The binder covered a surface of ThiS, a sulfur carrier protein from Bacillota, made up of strands, their adjoining loops and one helix residue. Two glutamates lay there among hydrophobic side chains, beside a small polar loop.

Target sequence: MITINGNKIVDADNIKLSDFLKREGYNFSMIAVECNGSIVPKTAYEEKLLEDGDSLEVVSFVGGG

The starting binder was an antibody Fv: VH: EVTLKESGPALVKPTQTLTLTCTFSGFSLATYAMNAGWIRQPPGKALEWLANINTNDDKHYNPSLKNRLTISKDTSKNQVVLTMTNMDPVDTATYYCARLRLVALDVWGQGTMVTVSS VL: DIQMTQSPSSLSASVGDRVTITCLASEDIDHLLAWYQQKPGKAPKLLIYAAARLQSGVPSRFSGSGSGTDYTLTISSLQPEDFATYYCQQHYSTAWTFGGGTKVEIK

This is the structural model for those sequences.
Amino acid sequence: MITINGNKIVDADNIKLSDFLKREGYNFSMIAVECNGSIVPKTAYEEKLLEDGDSLEVVSFVGGG
Amino acid sequence: EVTLKESGPALVKPTQTLTLTCTFSGFSLATYAMNAGWIRQPPGKALEWLANINTNDDKHYNPSLKNRLTISKDTSKNQVVLTMTNMDPVDTATYYCARLRLVALDVWGQGTMVTVSS
Amino acid sequence: DIQMTQSPSSLSASVGDRVTITCLASEDIDHLLAWYQQKPGKAPKLLIYAAARLQSGVPSRFSGSGSGTDYTLTISSLQPEDFATYYCQQHYSTAWTFGGGTKVEIK
């Protein structure tokens, strides 16, 4: 189980961050991700494996802007 | 409601070591991910970042002050602690702690004024 | 190290004026920039995060824009309570680098 923006999400541990973000419908070019207090660079989305207890903060940029 | 409060001495003599403590209320460092740190502001001057620490105990320091700073956390006391060695009158400033969330410093302490004088 | 160059360092304006403050990063910071307002004797207060997202409780006359290295804070109609110093700050790197600040004085 992981937390995203304060909400608990099941069935998200042991998958890649990129797969999780796709599953949840995020546009990679329009977001920033912070995991456990640290920014995750976009180049690391395909490599980072989510672990049980991870806390994600996802901020969407204002579109078209 | 999350609040942060700085505590430490108001007056420090030159060459002494300053220890500042930031205490979190309404947010458990033992339970939740965090990124928090310290910023100072000399009277009438700009904000200057000092150090930050995250849940993984990754620590980052302002390079111009790196040899003088140590940051740590004590999750059992809900605290983040800054130590700054070899204080000098130019270090006279208001010292703030702040929390990073959603890529910004969303909660700041009220600040504590530290005066360094003989 | 990412350098943040903020301009102007100070300005004077009248109530109702449009005020624009700029912040230049020494490298692309991918929208990871925030703006803060600081009134005398108070801690800074977050206004804008992620370059253009308005923080809850902040009046809509404040707006942020920009991308890459160039970022702007705009106050569309300056009010007397907007007398303050404004700071930009980047979080693209692990450092929390602030700009030098812009003091806004009301005529």

Residues are numbered sequentially along each chain, without an antibody numbering scheme. Binder residues are marked heavy or light, and all others belong to the target. All structures and binding outcomes were predicted by computer, and none was measured.

At the start, heavy A33, N35 and N54 met the target loop from N36 to S38. Heavy R101 formed a salt bridge with E57, and heavy L102 lay against E57 and V59. The light chain covered I39 and the stretch from V59 to V62, while light D30 paired with K42. Each variant was built on, and compared with, the best design so far, called the parent.

## Variant 1

Heavy A33D replaced a CDR-H1 alanine resting on N36, and light L32W a CDR-L1 leucine that grazed A32, I39 and F61. In the model, the pair left the binder far worse at binding the target. No reliable pose emerged, so contacts could not show whether the added charge or the added bulk was responsible.

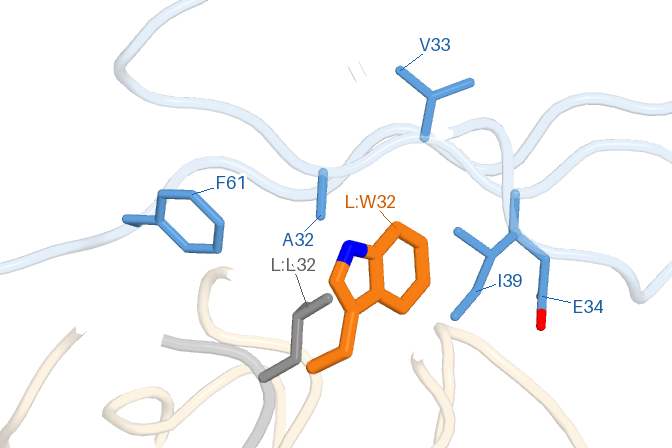
Light L32W is shown near A32, I39 and F61, with the old side chain gray, the new one orange and target residues blue. Here and below, any dashes link polar atoms that lie close in one sampled model; a bond that most other predictions lack is treated as absent in the text.

## Variant 2

Heavy L100F changed a CDR-H3 leucine that scarcely reached E34, and light H91L a CDR-L3 histidine packed against I39. Afterward, the binder showed a predicted gain in affinity and became the parent.

Heavy F100 lay against E34 and I39, whereas light L91 only brushed I39. The backbone of heavy V103 gained a hydrogen bond to E34, and light L32 settled onto F61. The larger ring plausibly filled spare room, although neither mutation was tested alone.

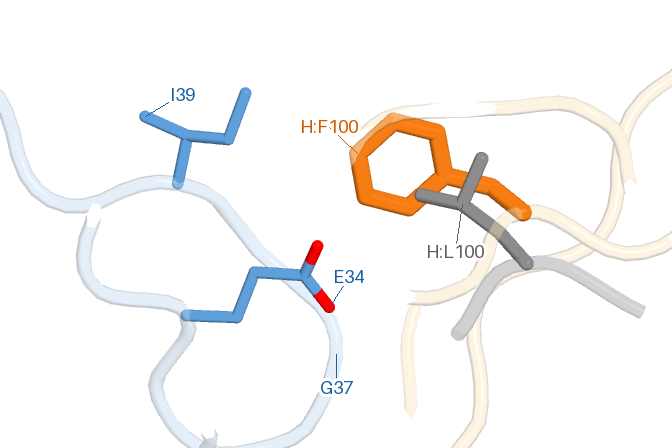
Heavy L100F is shown with E34, G37 and I39.

## Variant 3

Heavy L102E, light R53S and light L91F came together. Heavy L102 had touched E57 and V59 and bonded to E34 through its backbone. Light R53, in CDR-L2, had hydrogen-bonded to the S60 backbone, and light L91 had grazed I39. With these mutations, the modelled binder held the target more firmly, and all three were carried forward.

Heavy E102 kept the E34 and V59 contacts but put a negative charge near E57. Light S53 lost the hydrogen bond, light F91 still only grazed I39, and light A50 replaced light D30 against F61. These contacts did not explain the gain.

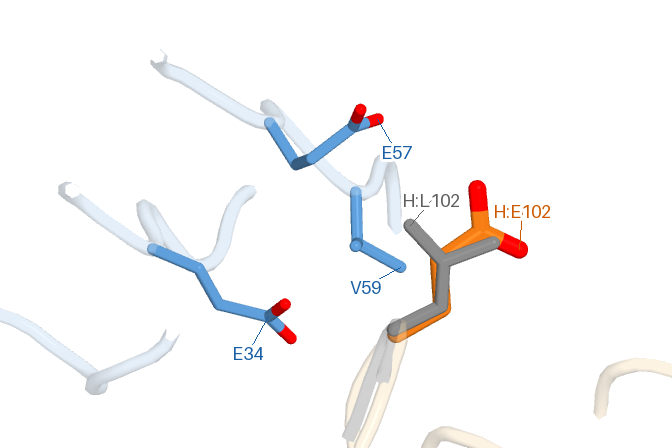
Heavy L102E is shown with E34, E57 and V59.

## Variant 4

Heavy F100H and heavy R101K altered the ring lying on E34 and I39 and the arginine paired with E57. Against the target, they were predicted to make a far worse binder, with no dependable pose. Histidine is more polar than phenylalanine, and lysine offers fewer hydrogen bonds than arginine, so either seemingly mild change could have mattered.

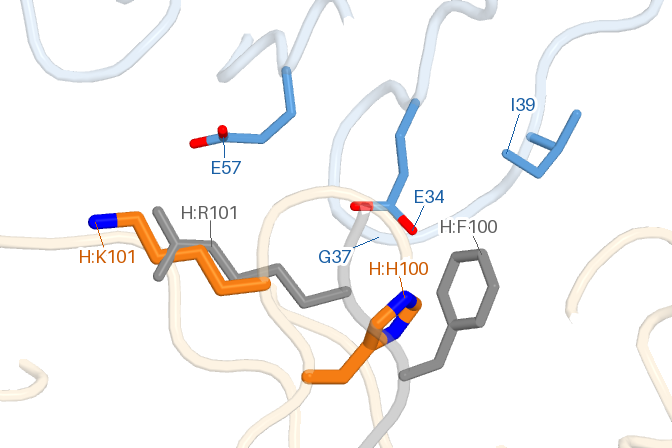
Heavy F100H and heavy R101K are shown with E34, G37, I39 and E57.

## Variant 5

Heavy H60N changed a CDR-H2 residue with no stable target contact, heavy F100G removed the ring on E34 and I39, and light S53R replaced a serine skimming S60 and V62. Following these mutations, the computed complex showed impaired binding.

Neither new heavy residue engaged the target, and heavy N35 lost a hydrogen bond to S38, while light R53 regained the S60 backbone. Loss of the ring's packing was a likely cause, though it was not isolated.

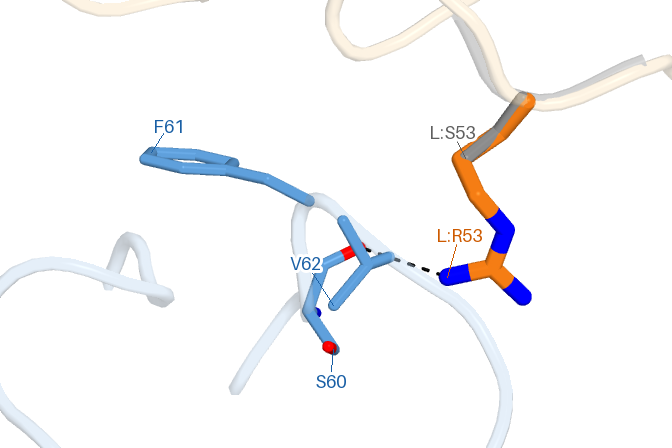
Light S53R is shown with S60, F61 and V62.

## Variant 6

Heavy E102R reversed the charge of the CDR-H3 glutamate that sat near E57, touched V59 and bonded to E34 through its backbone. Predicted binding was better than that of the parent, and the mutation was kept.

The arginine preserved the E34 and V59 contacts and formed a salt bridge with E57, which now paired with both heavy R101 and heavy R102. This lone mutation probably helped by turning repulsion into attraction.

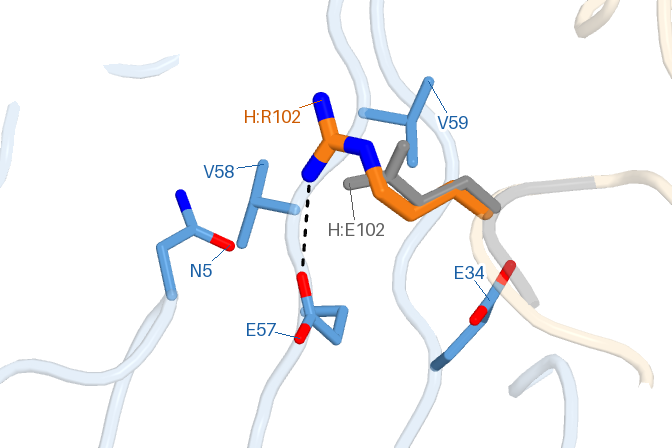
Heavy E102R is shown with E34, E57 and V59.

## Variant 7

Heavy N35R replaced the CDR-H1 asparagine hydrogen-bonded to S38 and the G37 backbone, and heavy R102F replaced the arginine lying on V59 and paired with E57. In the model, they appeared to leave the binder far worse at binding, and it could not be placed with confidence. Arginine may have crowded the loop, and phenylalanine could not have kept the salt bridge.

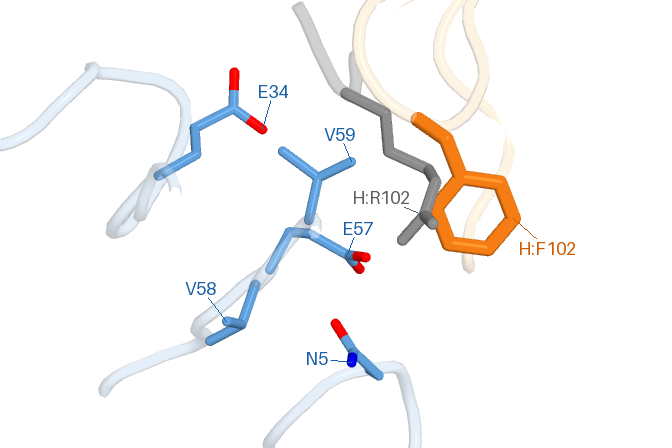
Heavy R102F is shown with E34, E57 and V59.

## Variant 8

Heavy F100E, light H31F and light S53R changed, respectively, the ring on E34 and I39, a CDR-L1 histidine on F61, and the serine near S60 and V62. The binder then showed a large predicted loss in affinity.

Light F31 stayed on F61, and light R53 reached the S60 backbone and G63. Heavy E100, however, gave up the ring's packing and brought a like charge close to E34, a plausible source of the loss. The bond from heavy N35 to S38 also disappeared.

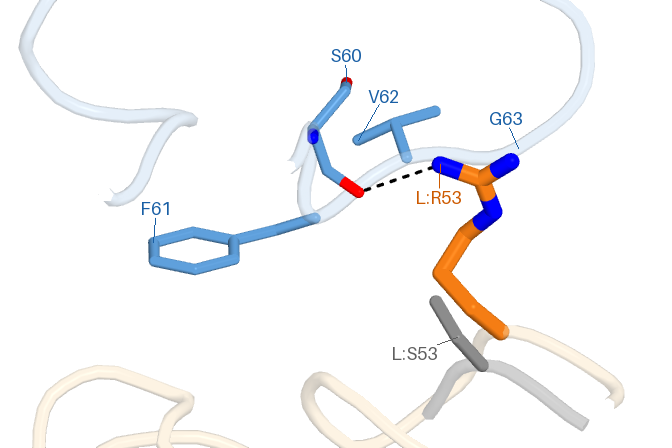
Light S53R is shown with S60, F61, V62 and G63.

## Variant 9

Heavy A33P, heavy V103L and light L32V were combined. The alanine had rested on N36, the valine had touched V59 and bonded to E34 through its backbone, and the leucine had spanned I39 and F61. With these mutations, the modelled binder held the target far less firmly.

Heavy P33 now met T3, heavy L103 touched I39 and V59 without the E34 bond, and light V32 kept only I39. Heavy R101 lost its salt bridge too. Such scattered changes suggested that the binder had shifted on the target.

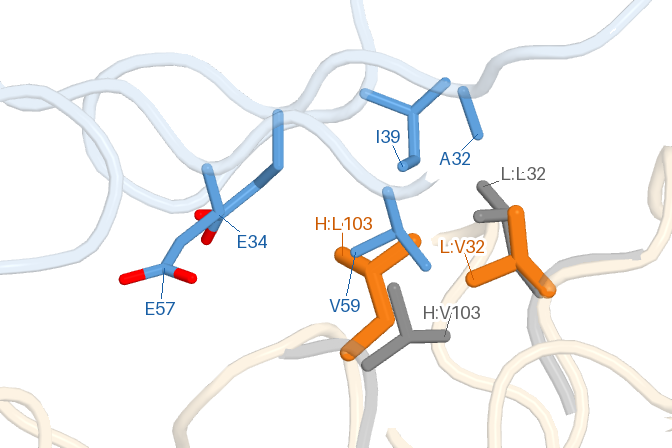
Heavy V103L and light L32V are shown near E34, I39 and V59, with the old binder laid onto the new pose.

## Variant 10

Heavy N35L replaced the asparagine bonded to G37 and S38, while light L32V shortened the leucine on I39 and F61. Together they made for a far worse binder in the prediction.

Heavy L35 still lay on G37, but its nonpolar side chain could make neither hydrogen bond, and light V32 again fell short of F61. Either loss could have contributed.

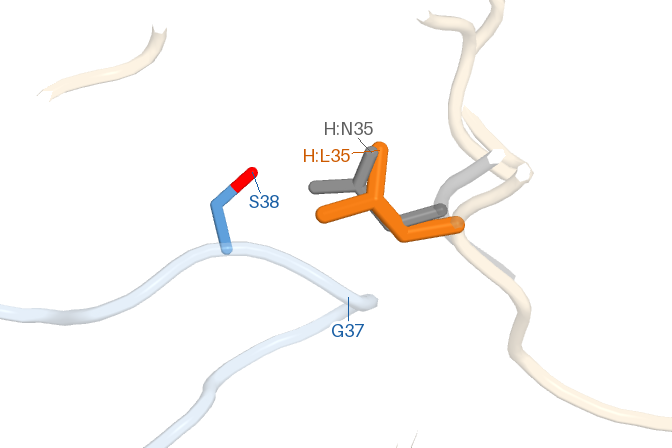
Heavy N35L is shown with G37 and S38.

## Variant 11

Light H31F changed the histidine on F61, and light F91L the phenylalanine at the fringe of I39. Following these mutations, the computed complex showed greatly impaired binding.

Both new residues touched the target much as the old ones had, and heavy F100 added a contact with G37. The contacts offered no explanation for so large a drop.

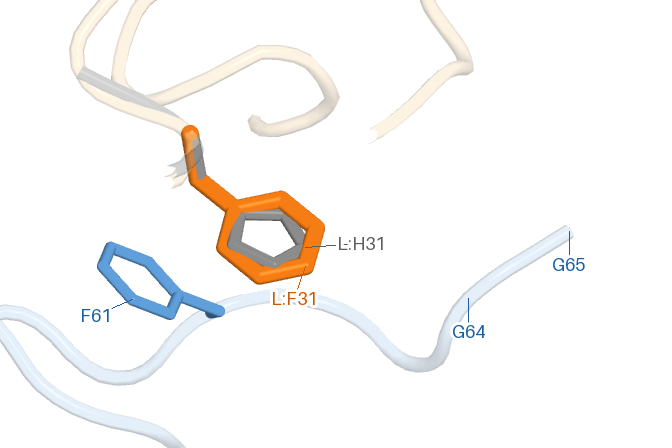
Light H31F is shown with F61, G64 and G65.

## Variant 12

Light L32V, S53N and F91L altered the leucine on I39 and F61, the serine skimming S60 and V62, and the ring grazing I39. Predicted binding was far worse than that of the parent.

Light N53 hydrogen-bonded to the backbones of S60 and V62, and light L91 still grazed I39. However, light V32 lost F61, heavy N35 lost S38, heavy R101 its bridge to E57, and heavy V103 its packing on V59. The new bonds apparently could not offset these losses.

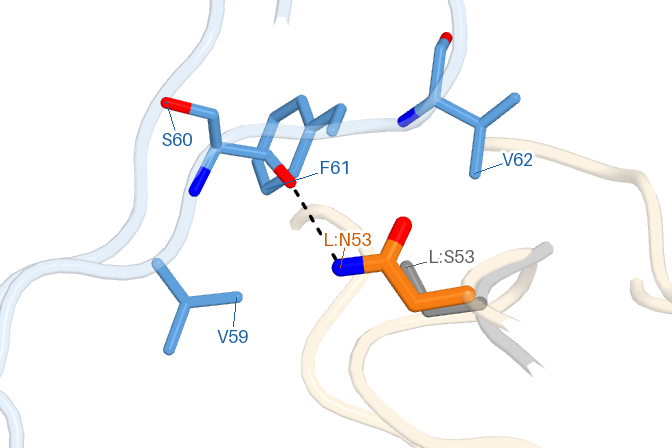
Light S53N is shown with V59, S60, F61 and V62.

## Variant 13

Heavy M34T replaced a CDR-H1 methionine in faint contact with N36 and G37. In the model, it left the binder no better or worse at binding, and the parent was retained. Threonine made the same marginal contacts, suggesting that this side chain contributed little to the interface.

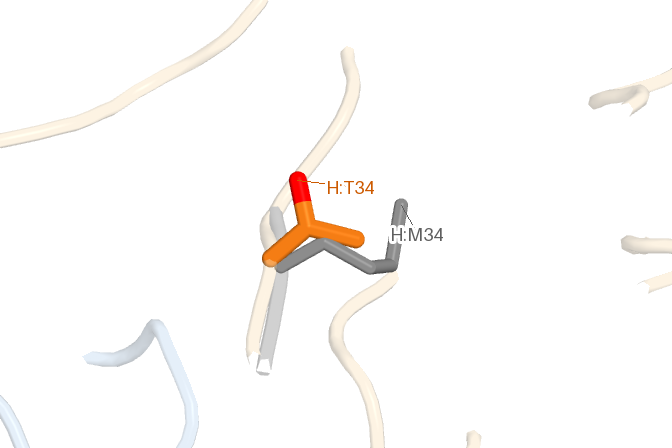
Heavy M34T is shown, with no target residue close enough to be drawn.

## Variant 14

Heavy A33L and heavy T55S changed the alanine resting on N36 and a CDR-H2 threonine that grazed it, while light H31T changed the histidine on F61. Afterward, the binder showed a large loss in predicted affinity.

Heavy S55 and N54 gained hydrogen bonds to the N36 backbone, but heavy L33 left N36 and only brushed the target's G37, S55 and E57. Light T31 scarcely reached F61, and light L32 lost its packing there. A weaker grip on F61 or a poor fit of the larger heavy L33 may have outweighed the new bonds.

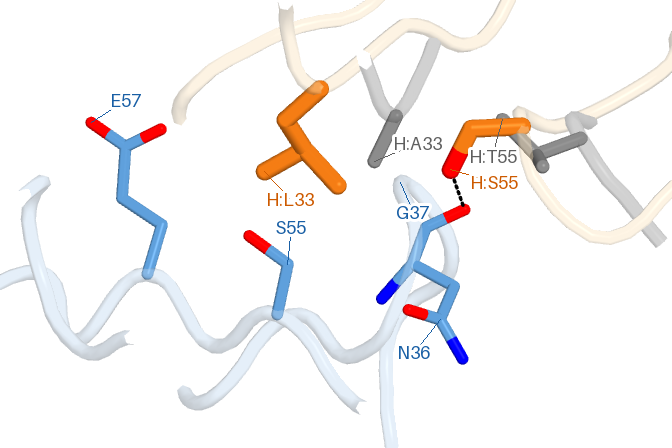
Heavy A33L and heavy T55S are shown with the target's N36, G37, S55 and E57.

## Variant 15

Light L32I replaced the leucine spanning I39 and F61, and light S53E the serine near S60 and V62. Against the target, they were predicted to make a far worse binder.

Light I32 packed against A32 and I39 but lost F61, and light E53 only skimmed the stretch from S60 to G63. Isoleucine, like valine, branches close to the backbone, a shape that may be ill suited to reaching F61, although the added charge could also have mattered.

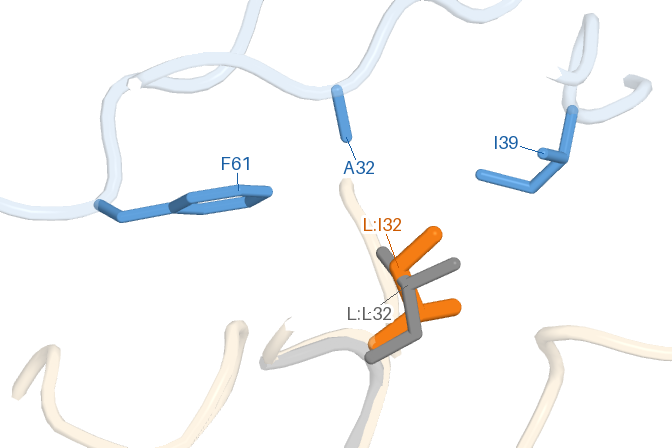
Light L32I is shown with A32, I39 and F61.

## Variant 16

Heavy N56V and light F91Y changed residues that grazed N36 and I39, respectively, and heavy R101G removed an arginine paired with E57. Following these mutations, computed binding was severely impaired, and no trustworthy pose remained. The missing salt bridge and a more flexible CDR-H3 were plausible causes, but the three mutations could not be separated.

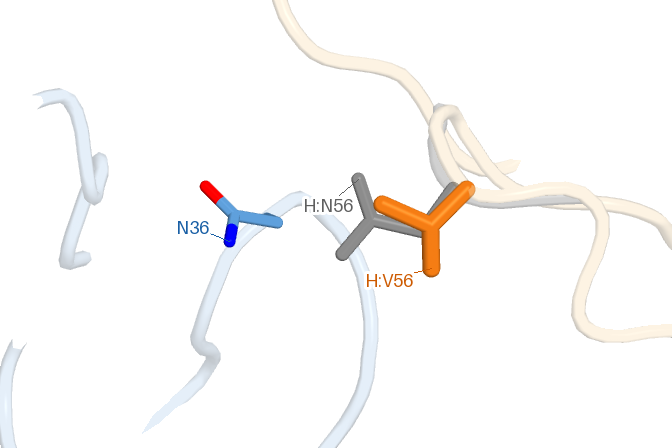
Heavy N56V is shown near N36, with the variant laid onto the earlier design's pose.

## Variant 17

Heavy M34F put an aromatic ring in place of the methionine bordering N36 and G37. Predicted binding was on par with that of the parent, which was retained. The ring hardly touched those residues, although heavy N54 gained a bond to the N36 backbone. Like threonine, it was probably tolerated because this position had little contact with the target.

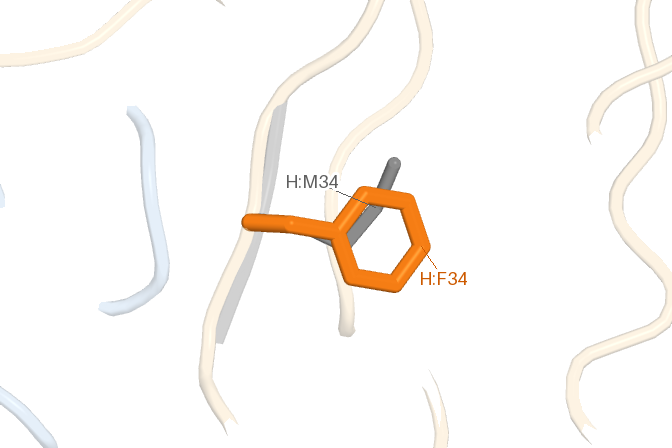
Heavy M34F is shown, with no target residue near enough to be drawn.

## Variant 18

Light S53Y enlarged the serine that skimmed S60 and V62. In the model, it left the binder worse at binding the target.

The tyrosine lay against V59, S60 and V62 and hydrogen-bonded to the S60 backbone. Light D30 and A52 also gained contacts, but heavy V103 and light Y49 lost V59, and light A50 lost F61. The ring seemed to make its contacts at the expense of more useful packing nearby.

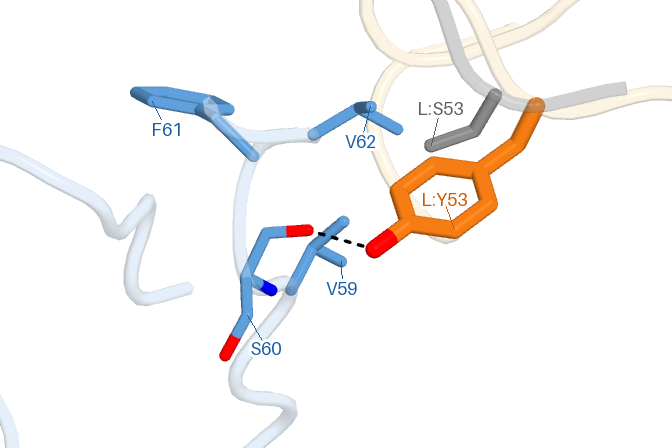
Light S53Y is shown with V59, S60, F61 and V62.

## The final design

Variant 6 was the best design overall, with a confidently modelled interface and far better predicted binding than the start. It differed from the start by heavy L100F, heavy L102R, light R53S and light H91F.

Final sequence: VH: EVTLKESGPALVKPTQTLTLTCTFSGFSLATYAMNAGWIRQPPGKALEWLANINTNDDKHYNPSLKNRLTISKDTSKNQVVLTMTNMDPVDTATYYCARFRRVALDVWGQGTMVTVSS VL: DIQMTQSPSSLSASVGDRVTITCLASEDIDHLLAWYQQKPGKAPKLLIYAAASLQSGVPSRFSGSGSGTDYTLTISSLQPEDFATYYCQQFYSTAWTFGGGTKVEIK

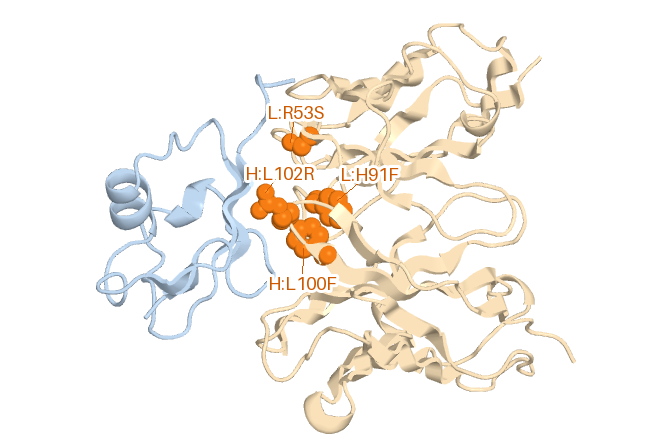
The whole final complex is shown with the target pale blue, the binder pale orange and the side chains that differ from the start as orange spheres.

## What the target wanted

In CDR-H3, the predictions favored a nonpolar aromatic ring at heavy 100, over E34 and I39, and arginines at heavy 101 and 102, facing E57. The evidence was cleanest at heavy 102, where a single mutation put arginine ahead of glutamate. Heavy 102 and 103 also bonded to E34 through their backbones and covered V59 together with light Y49.

At the loop from N36 to S38, the favored design kept a small alanine at heavy 33 and hydrogen-bonding asparagines at heavy 35 and 54, while heavy 34 tolerated both threonine and phenylalanine. Around F61, it kept histidine at light 31, alanine at light 50 and a leucine at light 32 that also reached I39, with light D30 paired to K42 nearby. Serine at light 53 and phenylalanine at light 91 were favored despite their slight contacts. Most of these preferences rested on combined mutations, and some positions were never varied.

The predictions argued against acidic side chains beside E34 or E57, against giving up either arginine or the hydrogen bonds of heavy N35, and against losing the packing on F61. They also disfavored bulk at light 53, where extra contacts came with losses elsewhere in the interface.